# Nanobody recognition of the translation inhibitor RaiA

The target is RaiA, a ribosome-associated translation inhibitor from the bacterium Aquirufa, and the sequence used may represent just one domain. The site is mostly helical, with hydrophobic side chains lying among charged and polar ones. All structures and outcomes described here are computed predictions, untested by experiment.

Target sequence: MKVQVHAIHFTADRKLVESIQEKLNKLDTFYDRITGGEVFLKVAKSLGKVKEKMLEIKITVPGAVLFVKETAKSFEEALDLALNAIAEQIKRFKSKNNSVKALRAEDLESEEF

Starting nanobody: QVQLQESGGGLVQAGGSLRLSCAASGTDLELYDLGWYRQAPGKEREFVATISSDGSTNYADSVKGRFTISRDNAKNTVYLQMNSLKPEDTAVYYCAVKGPFTSSWSSKNVYWGQGTQVTVSS

Computed backbone of the complex, before any changes:
Amino acid sequence: MKVQVHAIHFTADRKLVESIQEKLNKLDTFYDRITGGEVFLKVAKSLGKVKEKMLEIKITVPGAVLFVKETAKSFEEALDLALNAIAEQIKRFKSKNNSVKALRAEDLESEEF
Amino acid sequence: QVQLQESGGGLVQAGGSLRLSCAASGTDLELYDLGWYRQAPGKEREFVATISSDGSTNYADSVKGRFTISRDNAKNTVYLQMNSLKPEDTAVYYCAVKGPFTSSWSSKNVYWGQGTQVTVSS
Repeated sequence: MKVQVHAIHFTADRKLVESIQEKLNKLDTFYDRITGGEVFLKVAKSLGKVKEKMLEIKITVPGAVLFVKETAKSFEEALDLALNAIAEQIKRFKSKNNSVKALRAEDLESEEF
Repeated sequence: QVQLQESGGGLVQAGGSLRLSCAASGTDLELYDLGWYRQAPGKEREFVATISSDGSTNYADSVKGRFTISRDNAKNTVYLQMNSLKPEDTAVYYCAVKGPFTSSWSSKNVYWGQGTQVTVSS
């Protein structure tokens, strides 16, 4: 899929950007109708001492946008958490979508006969 | 939150068999990689077996041919069938779970159970 990476107020390391692209490409194995992805990277501060890394993923699919946000001590850790969470959302979206499709096909066949 | 509960441990004679179970709650295991690790007193935690989401298995050399890992996604459970048990198999056995994007079993993102004691007497 096409992936846009947005680093907010800093420059993301090239290895990190490459890892993001590679791992988001694996989401296509979970759902082949993904049309795009956006990843937002931000260094989050709490009370001026702890520098945590925040990562957001938006995944565009037909009829919906799937969204997760994760915070961790590194962007790599946050990326893995976010991808695991979005994979769960994709699974639930597919299951819901497949149930609707199966019901409609069955209904059409019944009504014609 | 993911929670893991091991069961099936206990005391068994050498040459005997045990079946460990690990039930998960708080998530659906279907997409996850699952594993068993063990720790004997005074030793580091060591790899026993893993089963990936696609069903591929991997075993430590010390247990190949004796132990079998399996998964039942409908029951949200991973199993370890342990046959031909030896005194050196005595340890606390830990269930481990990681998401498909968590790349290492040493990651902080791996979920661990509380452990179940297996004791093999000679």

Residues are numbered sequentially along each chain, not by an antibody scheme. The nanobody meets RaiA through its CDR1 and CDR3 loops. Each mutant is made from and compared with the baseline, the best design so far, which is initially the starting nanobody. Mutations are always in the binder.

## 1. Position 102

Changing threonine 102 to asparagine in CDR3 is predicted to diminish binding. Thr102 hydrogen-bonds to Asn84 of RaiA, whereas the mutant has no reliable modelled pose. Asparagine can also form hydrogen bonds, but its polar atoms sit farther from the backbone, so geometry may matter more here than polarity alone. Threonine stays.

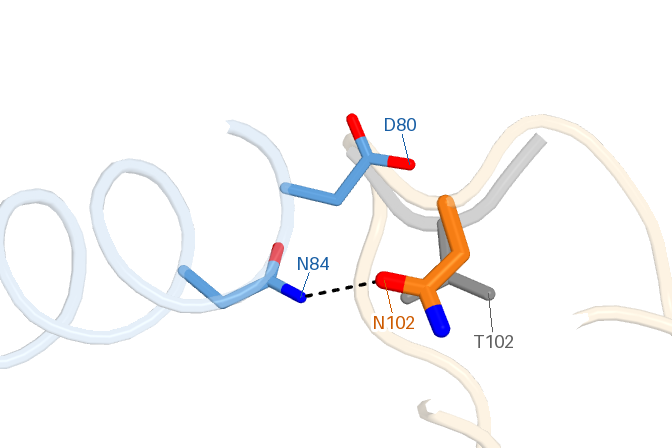
Threonine 102 to asparagine near RaiA Asp80 and Asn84, with the old side chain gray, the new one orange and target residues blue. Each close-up shows one of several predicted models, with close polar atoms joined by dashes; some don't hold up in repeat predictions, and the text doesn't count them.

## 2. Positions 32 and 100

With tyrosine 32 to histidine in CDR1 and proline 100 to serine in CDR3, the nanobody is predicted to bind worse. Tyr32 only grazes the target's Glu88, while Pro100 rests against its Phe30. Serine offers an aromatic ring little nonpolar surface, a plausible cost, but the mutant's placement is uncertain and histidine may contribute. Neither mutation is kept.

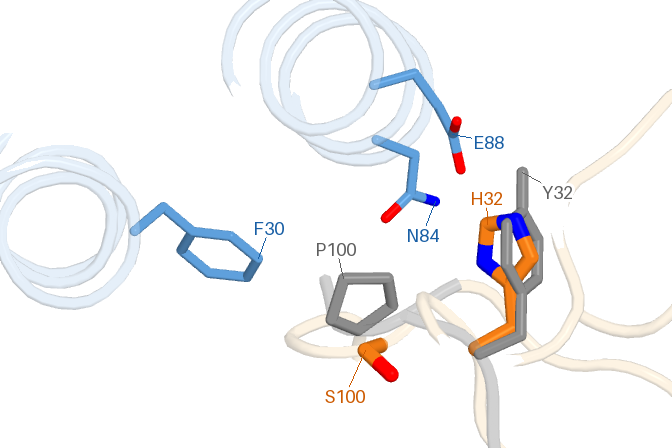
Proline 100 to serine and tyrosine 32 to histidine, overlaid on the baseline pose beside RaiA Phe30, Asn84 and Glu88.

## 3. Positions 28, 31 and 102

Combining aspartate 28 to asparagine, leucine 31 to proline and threonine 102 to alanine is predicted to diminish binding. In CDR1, Asp28 forms a salt bridge with RaiA Lys91, and Leu31 nestles against the target's Phe30, Ala87, Glu88 and Lys91. The mutations remove a charge, constrain the backbone and delete the hydroxyl at 102. With no dependable pose, their effects cannot be separated, and the baseline stands.

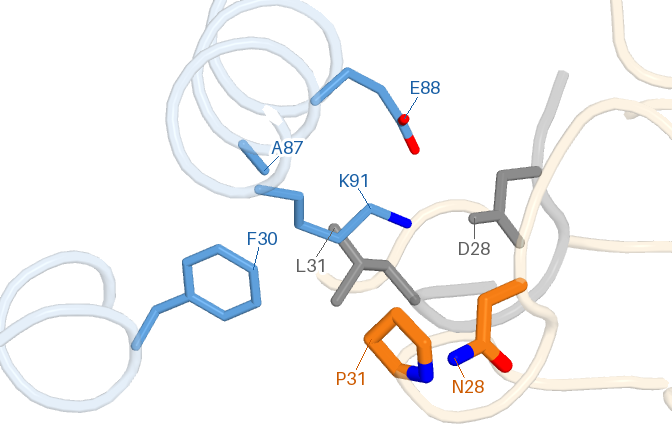
Leucine 31 to proline and aspartate 28 to asparagine, with RaiA Phe30, Ala87, Glu88 and Lys91.

## 4. Position 99

The mutant carrying glycine 99 to asparagine in CDR3 is predicted to bind worse. Gly99 makes only marginal contact with RaiA Asn84, and the mutant cannot be placed with confidence. The contacts do not explain the result, and glycine remains in the baseline.

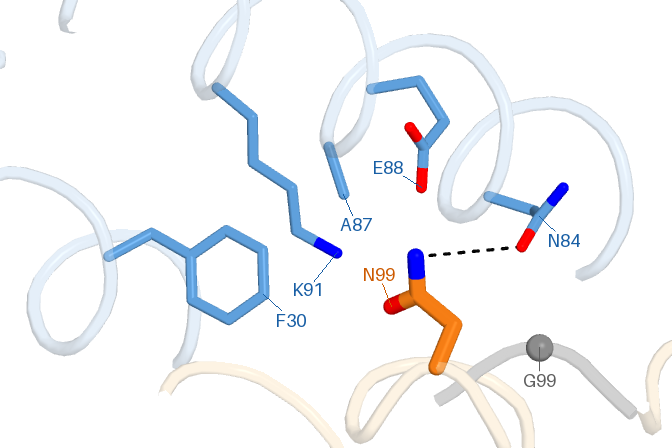
Glycine 99 to asparagine, with RaiA Phe30, Asn84, Ala87, Glu88 and Lys91.

## 5. Positions 28 and 101

Pairing aspartate 28 to threonine with phenylalanine 101 to proline is predicted to diminish binding. Phe101, in CDR3, lies against RaiA Lys26, Leu27, Phe30, Leu83 and Asn84, and its backbone hydrogen-bonds to Asn84. Proline lacks both the aromatic ring and a backbone NH, while threonine cannot form the salt bridge to the target's Lys91. Either change could matter in this poorly defined complex, and both are dropped.

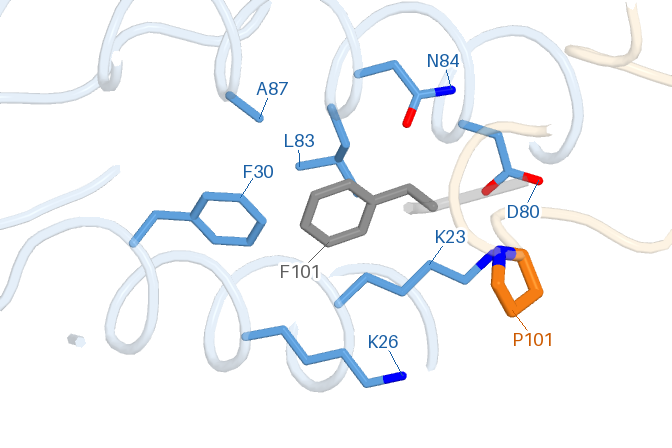
Phenylalanine 101 to proline, overlaid on the baseline pose among RaiA Lys26, Phe30, Leu83 and Asn84.

## 6. Positions 52 and 99

A nanobody with serine 52 to lysine and glycine 99 to arginine is predicted to bind worse. Ser52, in CDR2, has no consistent contact with RaiA, and Gly99 merely brushes the target's Asn84. No trustworthy pose emerges to show where the long, positive side chains go, so the cause is unclear. The baseline is unchanged.

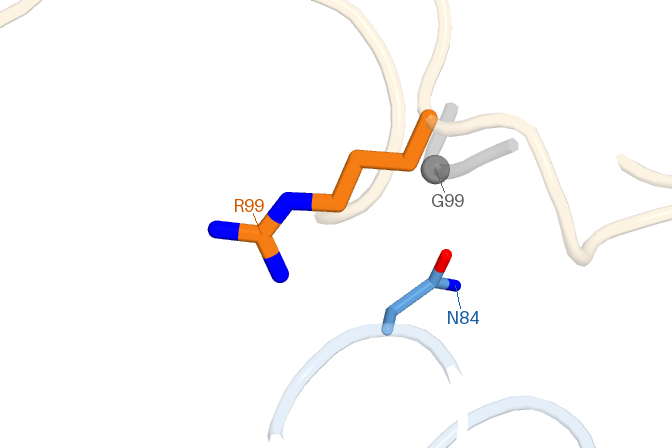
Glycine 99 to arginine beside RaiA Asn84.

## 7. Positions 28 and 31

Aspartate 28 to threonine, together with leucine 31 to valine, is predicted to diminish binding. Valine is hydrophobic but shorter than leucine, and may not reach as well toward RaiA Phe30 and Ala87. The charge that pairs with the target's Lys91 is also removed from position 28. The pose is too uncertain to separate these explanations, and the pair is discarded.

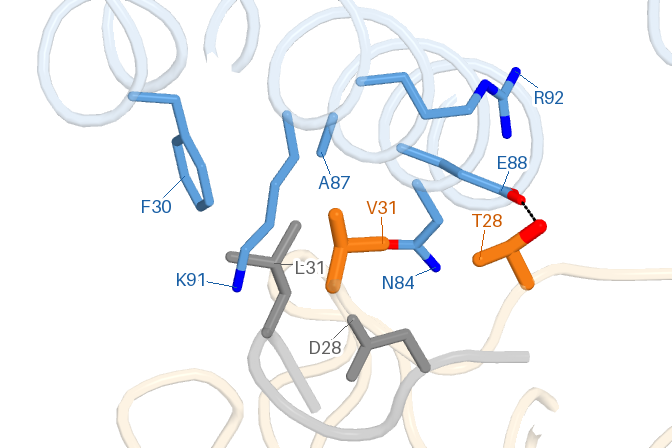
Leucine 31 to valine and aspartate 28 to threonine, with RaiA Phe30, Ala87, Glu88 and Lys91.

## 8. Positions 32 and 101

With tyrosine 32 to phenylalanine and phenylalanine 101 to aspartate, the mutant is predicted to bind far worse. The first mutation only removes a hydroxyl from a peripheral residue. The second puts a carboxylate where a ring meets RaiA Leu27, Phe30 and Leu83. Burying charge among such groups is costly, making it the likelier cause, though neither mutation is isolated and no firm pose results. Both are set aside.

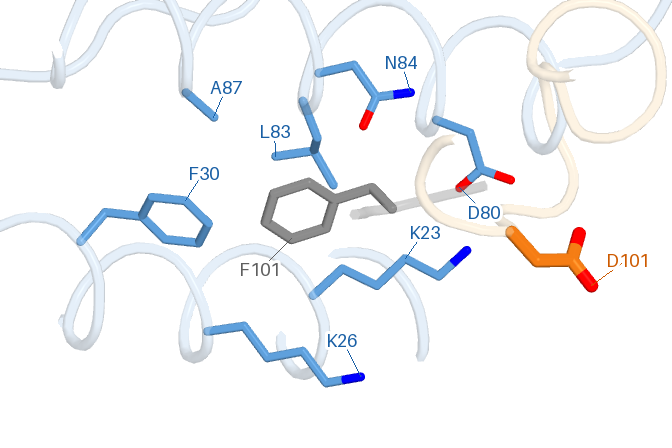
Phenylalanine 101 to aspartate, overlaid on the baseline pose near RaiA Phe30, Asp80, Leu83 and Asn84.

## 9. Positions 27, 32 and 101

The combination of threonine 27 to asparagine, tyrosine 32 to tryptophan and phenylalanine 101 to alanine is predicted to diminish binding sharply. The binder's Thr27 and Tyr32 only skim RaiA Glu88, whereas Phe101 covers a broad hydrophobic patch that a methyl group could hardly fill. Lost packing is a reasonable inference, although the mutant's contacts are unresolved. The baseline holds.

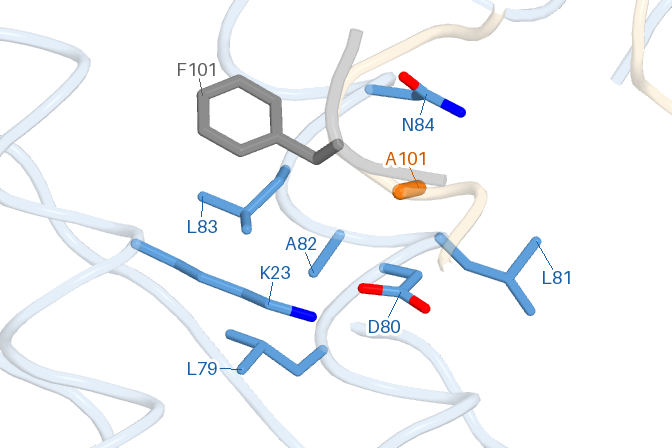
Phenylalanine 101 to alanine, with RaiA Lys23, Asp80, Leu83 and Asn84.

## 10. Positions 31, 32 and 101

The mutant with leucine 31 to valine, tyrosine 32 to tryptophan and phenylalanine 101 to isoleucine is predicted to bind much worse. Leu31 and Phe101 both touch RaiA Phe30, and both become side chains branched close to the backbone. All the replacements are hydrophobic, which suggests that shape matters too, but there is no convincing pose to check. None is retained.

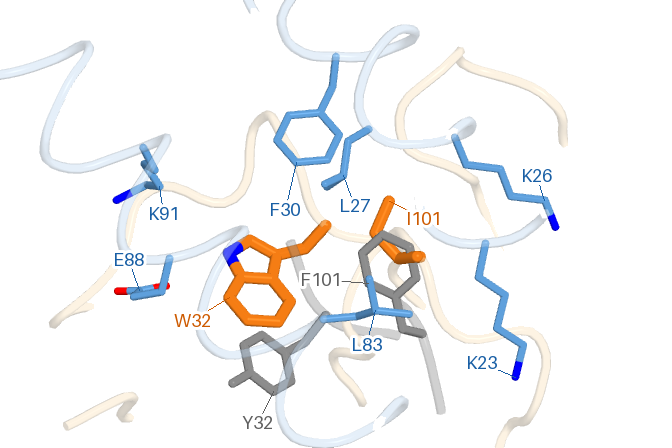
Phenylalanine 101 to isoleucine and tyrosine 32 to tryptophan, with RaiA Leu27, Phe30, Leu83 and Glu88.

## 11. Positions 30, 32 and 101

Introducing glutamate 30 to threonine, tyrosine 32 to isoleucine and phenylalanine 101 to leucine is predicted to diminish binding. The binder's Glu30 leans on RaiA Lys91 and forms a salt bridge that threonine cannot reproduce. Leucine keeps position 101 nonpolar but lacks a flat ring. Either loss may count, though the binding mode is undetermined, and the baseline persists.

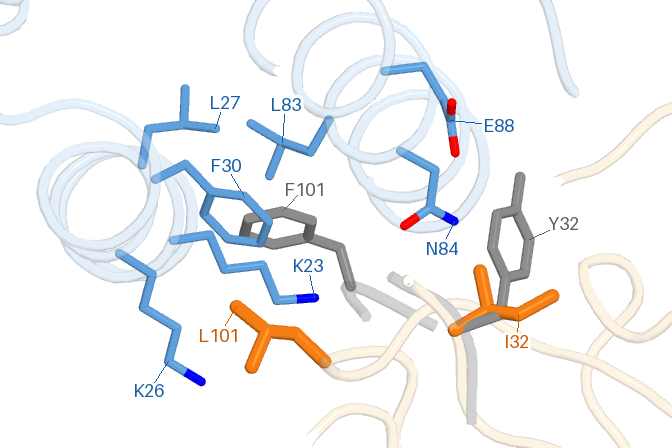
Phenylalanine 101 to leucine and tyrosine 32 to isoleucine, overlaid on the baseline pose with RaiA Leu27, Phe30, Leu83 and Glu88.

## 12. Positions 32, 102 and 109

With tyrosine 32 to asparagine, threonine 102 to tyrosine and asparagine 109 to aspartate, the nanobody is predicted to bind far worse. Tyrosine is probably too long to reproduce the hydrogen bond from Thr102 to RaiA Asn84. Asn109, in CDR3, rests on the target's Leu81, an unpromising neighbor for a new charge. Without a reliable pose these remain conjectures, and no mutation carries forward.

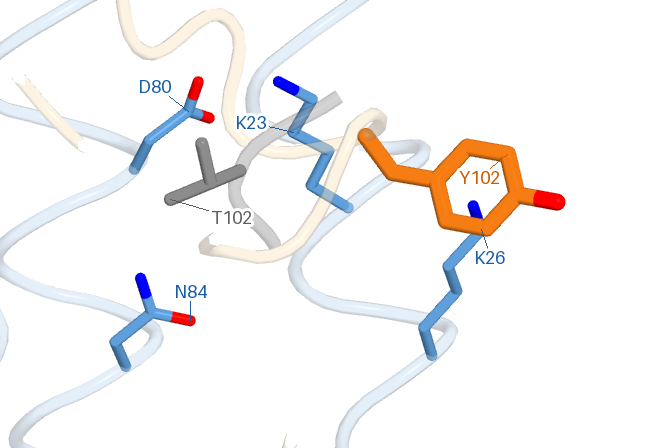
Threonine 102 to tyrosine, overlaid on the baseline pose near RaiA Lys23, Lys26, Asp80 and Asn84.

## 13. Positions 32 and 103

Tyrosine 32 to arginine plus serine 103 to threonine is predicted to diminish binding. The original residues make only glancing contact with RaiA, Tyr32 at Glu88 and Ser103, in CDR3, at Asp80. Arginine could in principle pair with the glutamate, but no dependable pose supports this. The contacts leave the outcome unexplained, and the baseline stays.

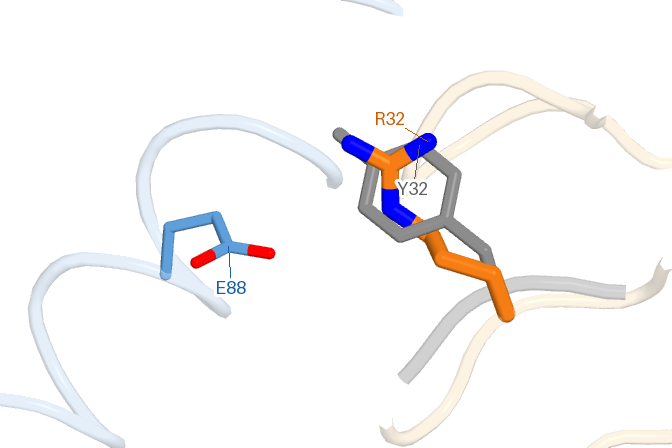
Tyrosine 32 to arginine, overlaid on the baseline pose beside RaiA Glu88.

## 14. Position 100

The mutant with proline 100 to methionine is predicted to bind better. Like proline, Met100 lies against RaiA Phe30, and its backbone now hydrogen-bonds to the target's Lys26 and Asn84, although the binder's Phe101 loses contact with Phe30. Replacing proline frees a backbone NH and relaxes the loop. Serine does that too, yet mutant 2 is predicted to bind worse, so methionine's long nonpolar side chain may also matter, with the caveat that mutant 2 changes position 32 as well. This design becomes the baseline.

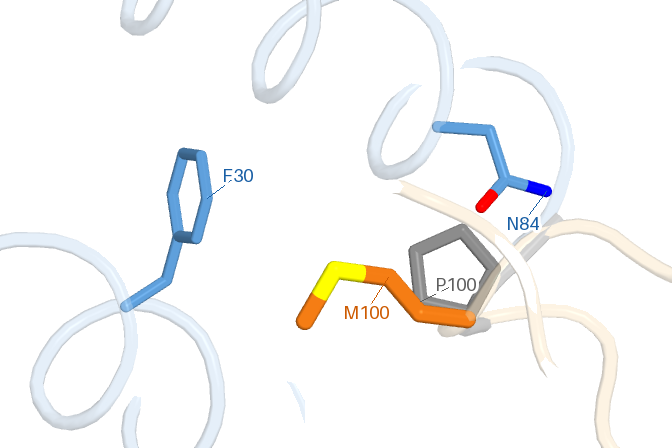
Proline 100 to methionine, with RaiA Phe30 and Asn84.

## 15. Positions 28 and 52

Adding aspartate 28 to tryptophan and serine 52 to threonine is predicted to boost binding. Position 28 gives up its salt bridge to RaiA Lys91, and the indole ring instead spreads over the target's Glu88, Lys91 and Arg92. Long charged side chains have hydrocarbon stems that suit a broad ring, a surface that the asparagine and threonine tried earlier cannot match. Position 52 still makes no steady contact, so tryptophan is the likelier contributor, though it is not tested alone. Both mutations join the baseline.

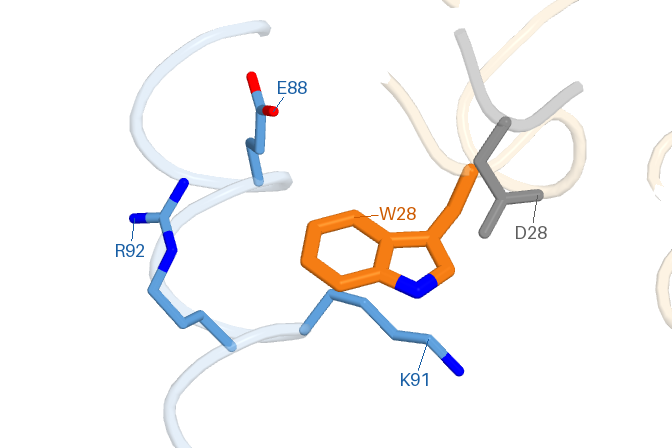
Aspartate 28 to tryptophan, with RaiA Glu88, Lys91 and Arg92.

## 16. Positions 26, 99 and 103

With glycine 26 to arginine, glycine 99 to lysine and serine 103 to lysine, the nanobody is predicted to bind better. In CDR1, position 26 trades a faint contact with RaiA Glu88 for one with Glu111. Lys99 now packs against the target's Asn84, while Lys103 sits near its Lys23, a potentially repulsive pairing.

Elsewhere, the binder's Glu30 gains contact with RaiA Phe30, and Phe101 with Asp80. Trp28 leaves the target's Glu88, and Met100 loses its backbone hydrogen bond to Asn84. The new packing may outweigh these costs, but no single mutation can be credited. Why lysine is accommodated at 99, unlike asparagine or arginine, is unclear, since the surrounding sequence also differs. All three mutations are kept.

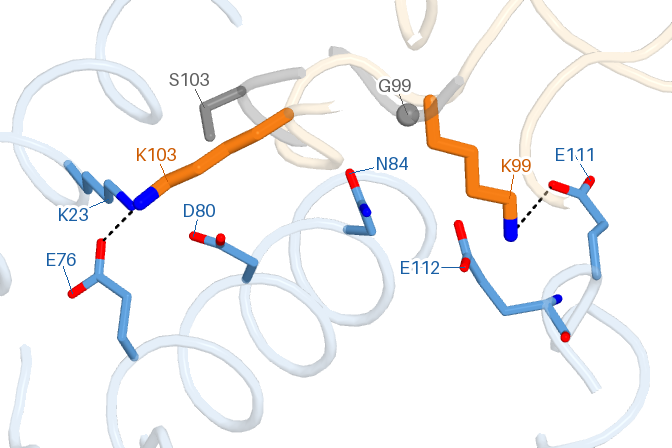
Glycine 99 to lysine and serine 103 to lysine, with RaiA Lys23, Asp80, Asn84 and Glu111.

## The resulting design

Mutant 16 is the best overall, carrying Arg26, Trp28, Thr52, Lys99, Met100 and Lys103. It is predicted to bind far better than the starting nanobody, with moderate confidence in the modelled interface.

Final nanobody: QVQLQESGGGLVQAGGSLRLSCAASRTWLELYDLGWYRQAPGKEREFVATITSDGSTNYADSVKGRFTISRDNAKNTVYLQMNSLKPEDTAVYYCAVKKMFTKSWSSKNVYWGQGTQVTVSS

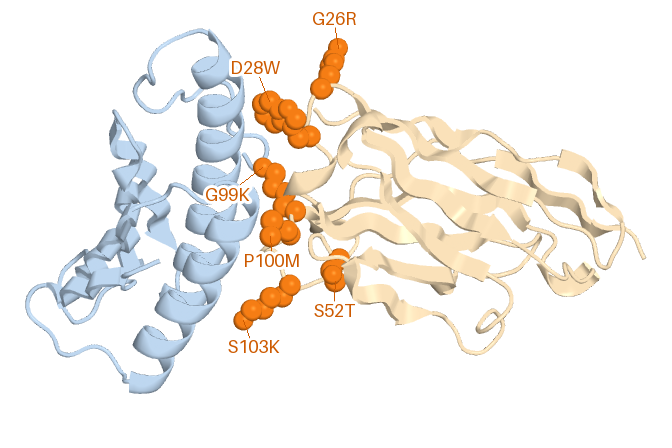
The whole final complex, with RaiA pale blue, the nanobody pale orange and side chains that differ from the start as orange spheres.

## What RaiA asks of a binder

In CDR3, the predictions favor phenylalanine at 101, against RaiA Leu27 and Leu83, and a flexible nonpolar methionine at 100, against its Phe30. The target's Asn84 is a polar anchor, hydrogen-bonded by the backbone of Phe101 and by the compact Thr102, and flanked by Lys99.

In CDR1, they favor leucine at 31, against RaiA Phe30 and Ala87, and a large aromatic at 28, over its Lys91 and Arg92. An acidic residue at 30 preserves a salt bridge to Lys91.

The predictions argue against asparagine at 102, and against asparagine at 99 in the starting sequence. Every mutant replacing Leu31, Tyr32 or Phe101 is also predicted to bind worse, although always with other mutations present. The binder's Lys103, close to a like charge, is not evidently useful in itself. The more promising pattern is broader packing that preserves the hydrogen bonds from positions 101 and 102 to RaiA Asn84.